A phenylalanine sits beside a glutamate on a loop of glyoxalase from Xanthomonas, placing a hydrophobic ring next to a negative charge. This protein was the target of a 94-residue minibinder.

Target sequence: MHGVTGIGGIIIKSKEAAGLQQWYATQLGIEVQTWGGTVFDTSPGVEGAENALVWAVHDDTSAQFENTTAPFIVNYRVHDLESLIAKLKAAGCRVSENVVKSEFGLFAWVIDPDGNKAELWQAI

Starting binder: SPRRPPTPEERAIIRILIEILAVLLDILEALALKPELSDEDIALAMTAYRRARRIVRYINQFTVDSPRFRRLRRRYYGYQFYLGRRIMYILESR

Here is the predicted structure of the unmutated complex.
């Protein structure tokens, strides 16, 4: 397996999240749930977490947007996060110091050359 | 290995597990709506999540034609992502 295997989600930064959520609901027909987003089924008939894509809008005061000026965060699914992080560090990439281990998977972050924050997630 | 149809006994168990999953997901949804999560809230979320995970993994072994289960499974995957990230950010900040 190579590094990234798919996209787990997209988190949009907003200075006024409720209004932006309503714009997407009204204009693009997104069924925004009360938590600020929705879950799309990207591969009907294929079972597993890989088929769920989270789309959400969060206020710009959220800590998740620290260390980036980009108006979004993309969450990338990764098969072997520790191997990928080692490669990124060896290449001199701006990578989070540690892999964060949780019941919800392994997480790490990298800042790309344009300053966009990529969230790397290995589900367990 | 390919999934297989459940036996009649397994189907009866699956029907019960689907209803339990619905309750667990309602708990997770209620927690996801809270602006702040206490340590007690986090512990509850972890318990509900672990039980939901076990149910989903069990049912996924079978070819189950249930729109209700497919909807609940999609919710489960969404809360795994959303609530898990939220809890992870809280715990990392300590």

All structures and binding outcomes here were computed predictions, and none was measured. Each trial changed the baseline, meaning the best design so far, and was compared with it. All changes were in the binder, which at the outset could not be placed reliably on the target.

## Trial 1: Arg85Ala

Arg85Ala was predicted to be a probably neutral change. It cut a long, positive side chain in the binder's third helix down to a methyl group. Neither version had a dependable bound structure, so the tie said little about what arginine could offer in a formed interface.

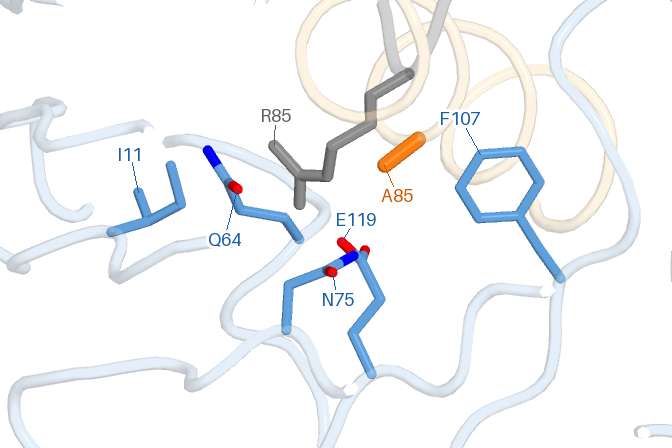
Arg85Ala is shown with the old side chain in gray, the new one in orange, and target residues Ile11, Gln64, Asn75, Phe107 and Glu119 in blue. Only one of the repeated predictions is pictured each time, with dashes for its possible hydrogen bonds; some don't hold up in repeat predictions, and the text doesn't count them.

## Trial 2: Gln80Ser/Phe81Val

Computed against the baseline, Gln80Ser/Phe81Val came out negative for binding. Two neighbors in the third helix shrank, giving up an amide and an aromatic ring. There were no trustworthy contacts to explain the decline, and neither change could be blamed separately.

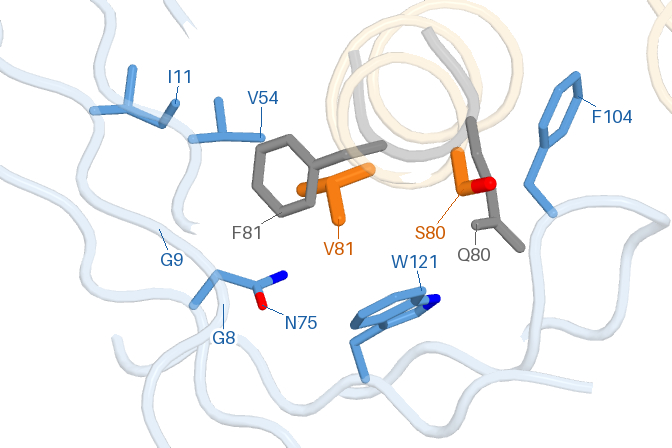
Gln80Ser/Phe81Val is shown with target residues including Ile11, Val54, Phe104 and Trp121.

## Trial 3: Glu92Gln

For Glu92Gln, the predicted verdict was neutral for binding. The change removed a negative charge late in the third helix while preserving size and the ability to form hydrogen bonds. The binder's placement remained uncertain, and the glutamate stayed.

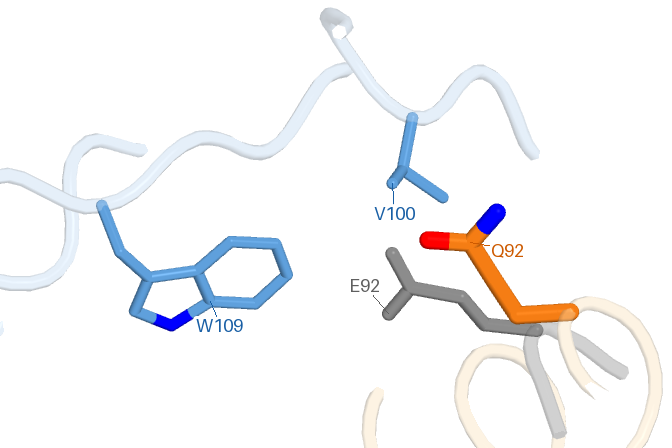
Glu92Gln is shown with target residues Val100 and Trp109.

## Trial 4: Gly84Ile

Given Gly84Ile, the variant was expected to fall short of the baseline in binding. A branched side chain appeared in the third helix where there had been none. Crowding was a possible cause, though no reliable structure confirmed it.

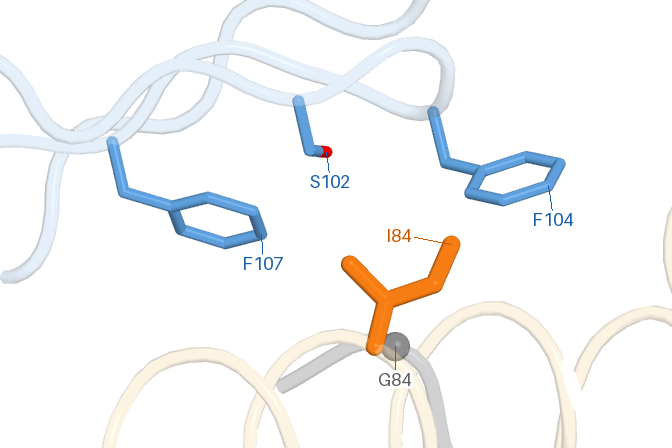
Gly84Ile is shown with target residues Ser102, Phe104 and Phe107.

## Trial 5: Met46Arg/Phe81Thr

When Met46Arg/Phe81Thr went into the binder, predicted affinity fell. The second helix gained a positive charge, while the third traded an aromatic ring for a small polar group. With two changes and no settled placement, the cause remained open.

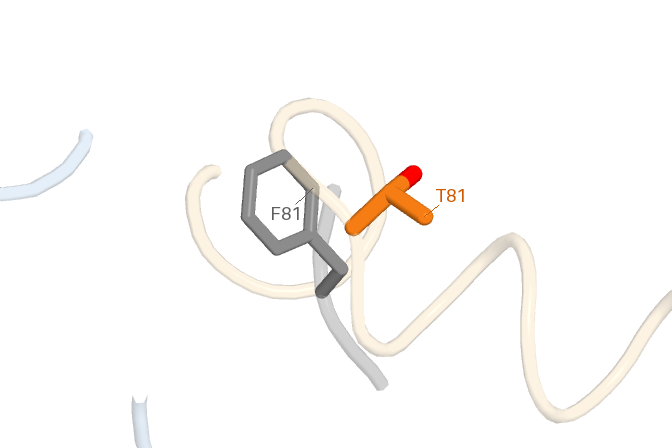
Phe81Thr is shown with the old binder laid onto the new pose and no target residue close enough to draw.

## Trial 6: Tyr89Leu

On this prediction, Tyr89Leu made binding weaker. Leucine kept hydrophobic bulk in the third helix but lacked tyrosine's flat ring and hydrogen-bonding hydroxyl. The models were too uncertain to show which mattered.

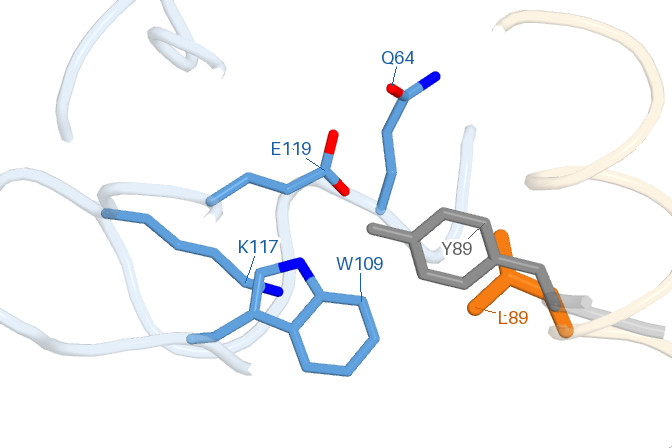
Tyr89Leu is shown with target residues Gln64, Trp109, Lys117 and Glu119.

## Trial 7: Arg3Lys

Arg3Lys probably made no difference to modelled binding. It exchanged one positive side chain for another in the loop at the binder's start. This conservative change left the placement unresolved and was not kept.

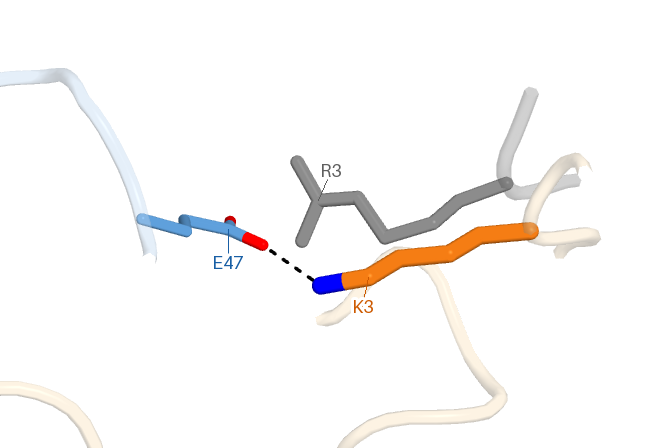
Arg3Lys is shown with target residue Glu47.

## Trial 8: Arg73Ser

Against the baseline, the computed effect of Arg73Ser on binding was negative. Serine removed a charge from the third helix and generally favors helices less than arginine does. Without dependable contacts, neither explanation could be checked, and the starting design remained the baseline.

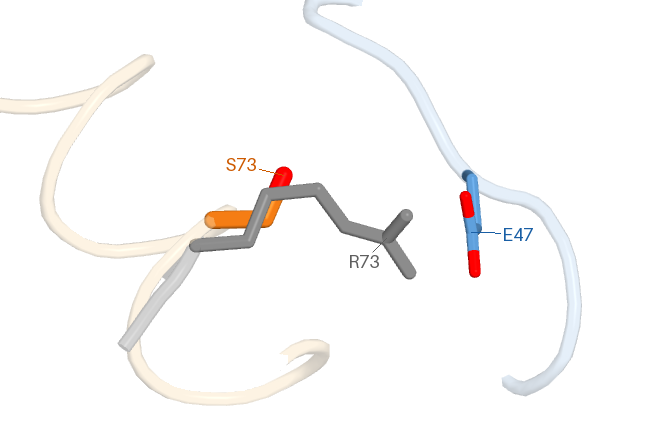
Arg73Ser is shown with target residue Glu47.

## Trial 9: Leu33Lys/Tyr49Val

The predicted verdict on Leu33Lys/Tyr49Val was strongly stabilizing for binding, and the pair was carried forward. The binder now had a well-defined position on the target. Its Lys33, in the first helix, only grazed target Thr34, while its Val49, in the second, rested against target Glu103 and Phe104.

One plausible reading was that tyrosine had been too bulky for this target loop, whereas compact, hydrophobic valine fitted beside the phenylalanine ring. Neither change was tried alone, however, so the credit belonged to the pair.

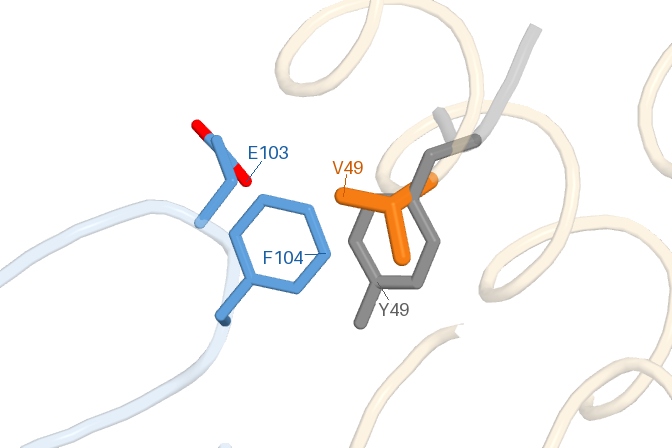
Tyr49Val is shown with target residues Glu103 and Phe104.

## Trial 10: Met46Val

With Met46Val, the variant was expected to bind less well than the new baseline. From the second helix, methionine had lain along target Ser102, Glu103 and Phe104, but valine reached only Glu103. Elsewhere, binder Lys33 gained contact with target Trp35, and binder Arg85 lost its packing against target Glu119. The shorter side chain apparently covered too little of the loop, and the change was dropped.

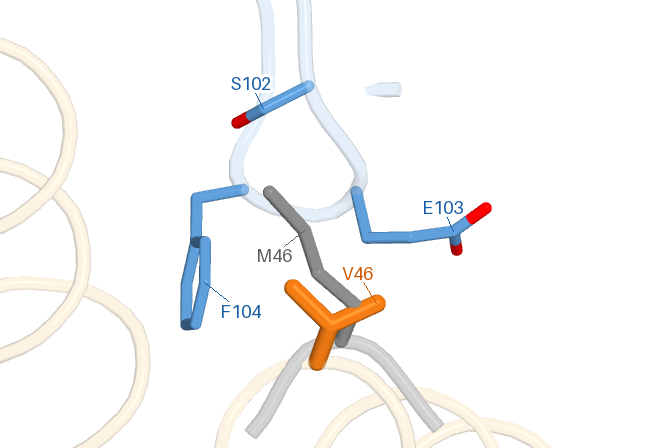
Met46Val is shown with target residues Ser102, Glu103 and Phe104.

## Trial 11: Gln80Asp

When Gln80Asp was introduced, predicted affinity fell sharply. Glutamine in the third helix had packed against Trp121 on a target strand, whereas aspartate only brushed that residue and target Phe104. Aspartate is shorter and charged, so it probably gave up packing while bringing a carboxylate toward aromatic surfaces that could not replace its surrounding water.

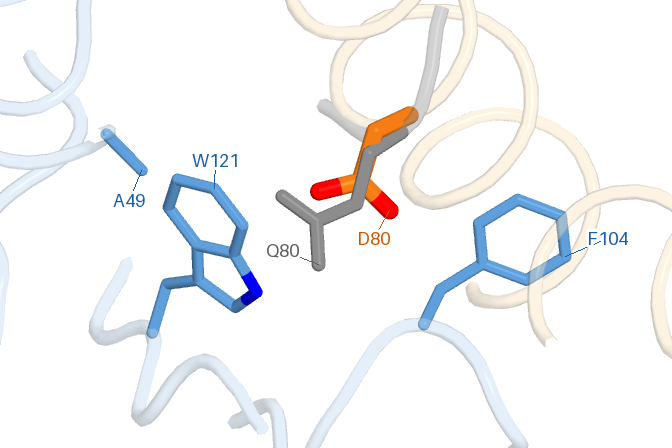
Gln80Asp is shown with target residues Ala49, Phe104 and Trp121.

## Trial 12: Phe81Thr

Phe81Thr was predicted to make binding much weaker. The binder's phenylalanine had nestled against Gly8, Gly9, Val54, Asn75 and Trp121 on the target's strands, and with threonine the binder could no longer be placed reliably. Glycines leave room on a sheet for a large ring to lie close to the backbone. Threonine was probably too small and polar to fill that space.

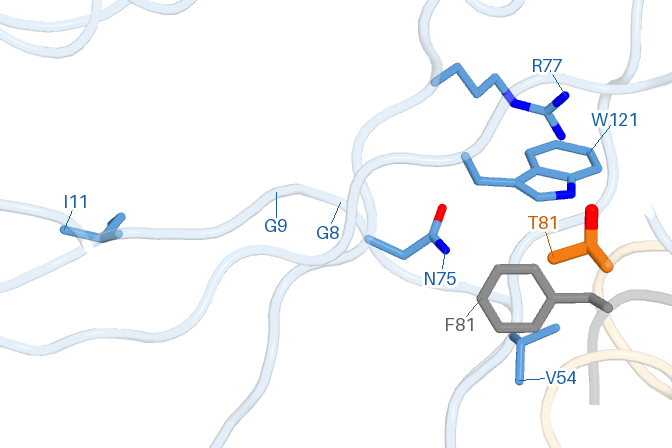
Phe81Thr is shown with target residues including Gly8, Gly9, Val54, Asn75 and Trp121.

## Trial 13: Met46Glu

Met46Glu probably gave a better binder, according to the prediction, and it joined the baseline. Glutamate retained methionine's contacts with target Ser102, Glu103 and Phe104 and added a hydrogen bond to the backbone of Glu103.

An acid beside another acid might seem unfavorable, but a carboxylate can accept a hydrogen bond from a backbone amide whatever side chain that residue carries. Together with the valine result, this suggested that binder position 46 benefited from length, and further from an acceptor at the tip.

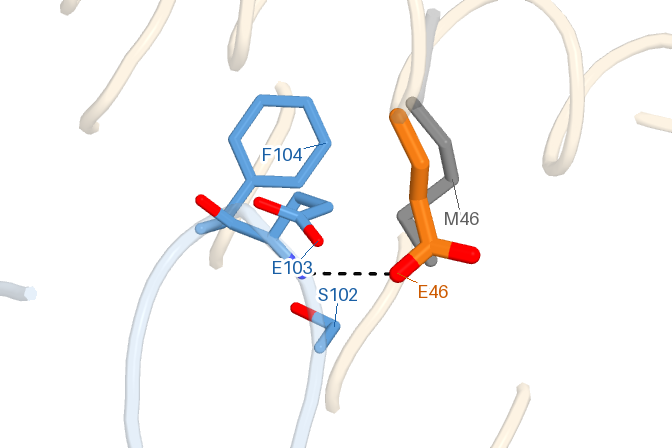
Met46Glu is shown with target residues Ser102, Glu103 and Phe104.

## Trial 14: Glu92Val

Computed against the updated baseline, Glu92Val was strongly negative for binding. Valine still touched target Val100 but lost glutamate's hydrogen bond to target Trp109. Binder Glu46 and Tyr77 also lost their hydrogen bonds to the target backbone, and new ones from binder Tyr82 to target Trp35 and His58 evidently did not compensate.

Position 92 thus seemed to need a polar group able to reach the tryptophan. Glutamine can also accept such a bond, which was consistent with its earlier tie, although that came from a binder with no settled placement.

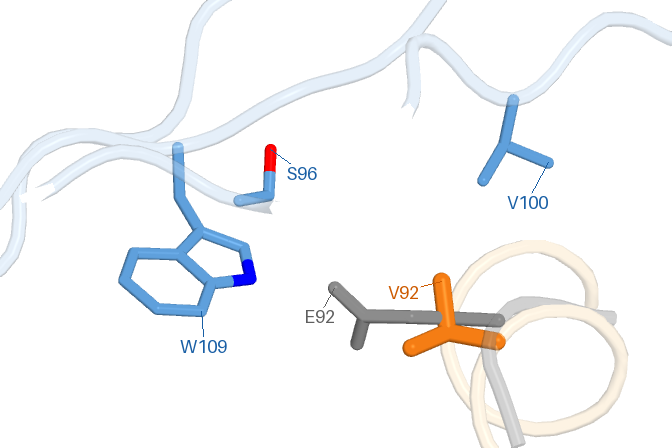
Glu92Val is shown with target residues Ser96, Val100 and Trp109.

## Trial 15: Val49Asn

For Val49Asn, the modelled verdict was strongly destabilizing for binding. Valine had packed against target Glu103 and Phe104. Asparagine stayed against the ring but exchanged the Glu103 packing for a hydrogen bond to its backbone.

The binder also gained a hydrogen bond from its Lys33 to target Thr34 and a salt bridge from its Arg70 to target Glu47. Meanwhile, its Glu46 lost contact with target Ser102, and its Tyr77 lost interactions with target Gly48 and Ala49. The added polar bonds apparently could not replace a snug nonpolar fit, and valine stayed.

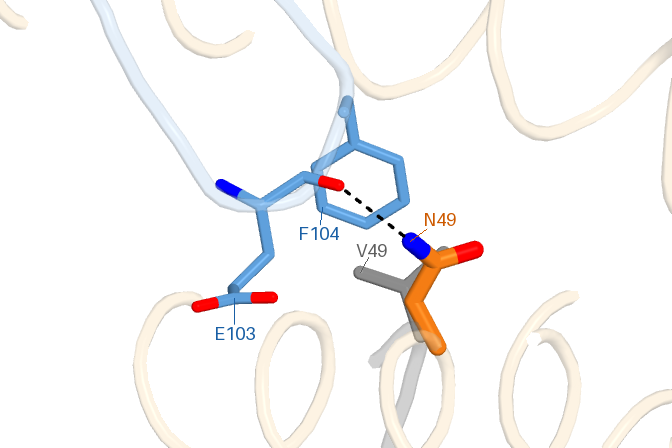
Val49Asn is shown with target residues Glu103 and Phe104.

## Trial 16: Leu83Met/Arg85Glu

Given Leu83Met/Arg85Glu, the variant was expected to fall far short of the baseline in binding. In the third helix, methionine met target Phe104 just as leucine had. Binder Arg85 had lain against target Ile11, hydrogen-bonded to Gln64 and formed a salt bridge with Glu119. Glutamate lost those interactions and, while touching Gln64 and Glu119, brought two negative charges together.

Repulsion was the likelier cause, and new contacts elsewhere, such as binder Leu28 against target Phe104, did not offset the loss. It would also fit the earlier tie with uncharged alanine, but neither change in this pair was isolated.

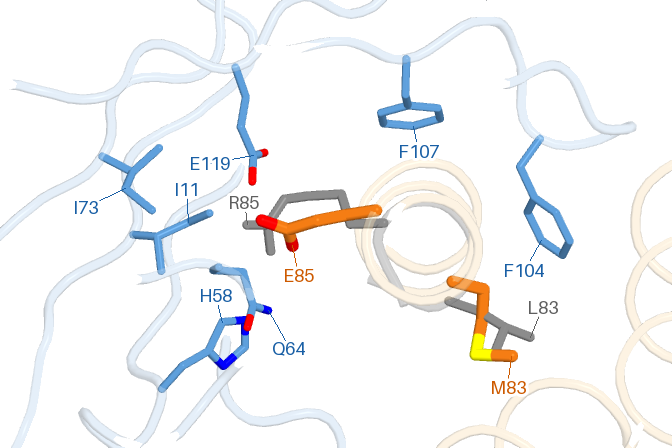
Leu83Met/Arg85Glu is shown with target residues including Ile11, Gln64, Phe104 and Glu119.

## What the predictions favored

The best design was that of trial 13, carrying Leu33Lys/Met46Glu/Tyr49Val. It was predicted to bind far better than the start, with a confidently modelled interface.

Final binder: SPRRPPTPEERAIIRILIEILAVLLDILEALAKKPELSDEDIALAETAVRRARRIVRYINQFTVDSPRFRRLRRRYYGYQFYLGRRIMYILESR

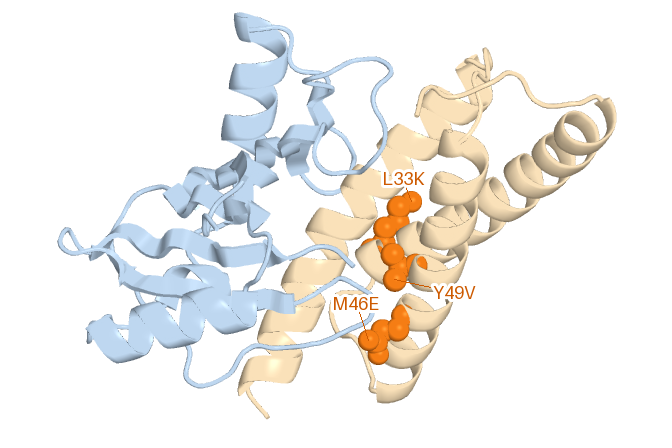
The whole final complex is shown with the target in pale blue, the binder in pale orange, and the side chains that differ from the start as orange spheres.

Against the target loop from Ser102 to Phe104, the predictions favored a long hydrogen-bond acceptor at binder position 46 and a compact hydrophobic residue at 49. In the final model, binder Ala45, Leu83 and Ile87 also gathered around target Phe104, while binder Arg50 and Arg53, neither of which was varied, formed salt bridges with target Glu103.

Across the target's strands, they favored a large aromatic ring at binder position 81, an uncharged glutamine at 80 against target Trp121, and a polar acceptor at 92 for target Trp109. With less direct support, they also favored arginine at 85 and tyrosine at 89, both bonding to target Glu119.

They argued against short side chains at binder positions 46, 80 and 81, a polar one at 49 and a small nonpolar one at 92. More tentatively, they disfavored bulk at 49 or 84, serine at 73, and a negative charge at 85 facing target Glu119.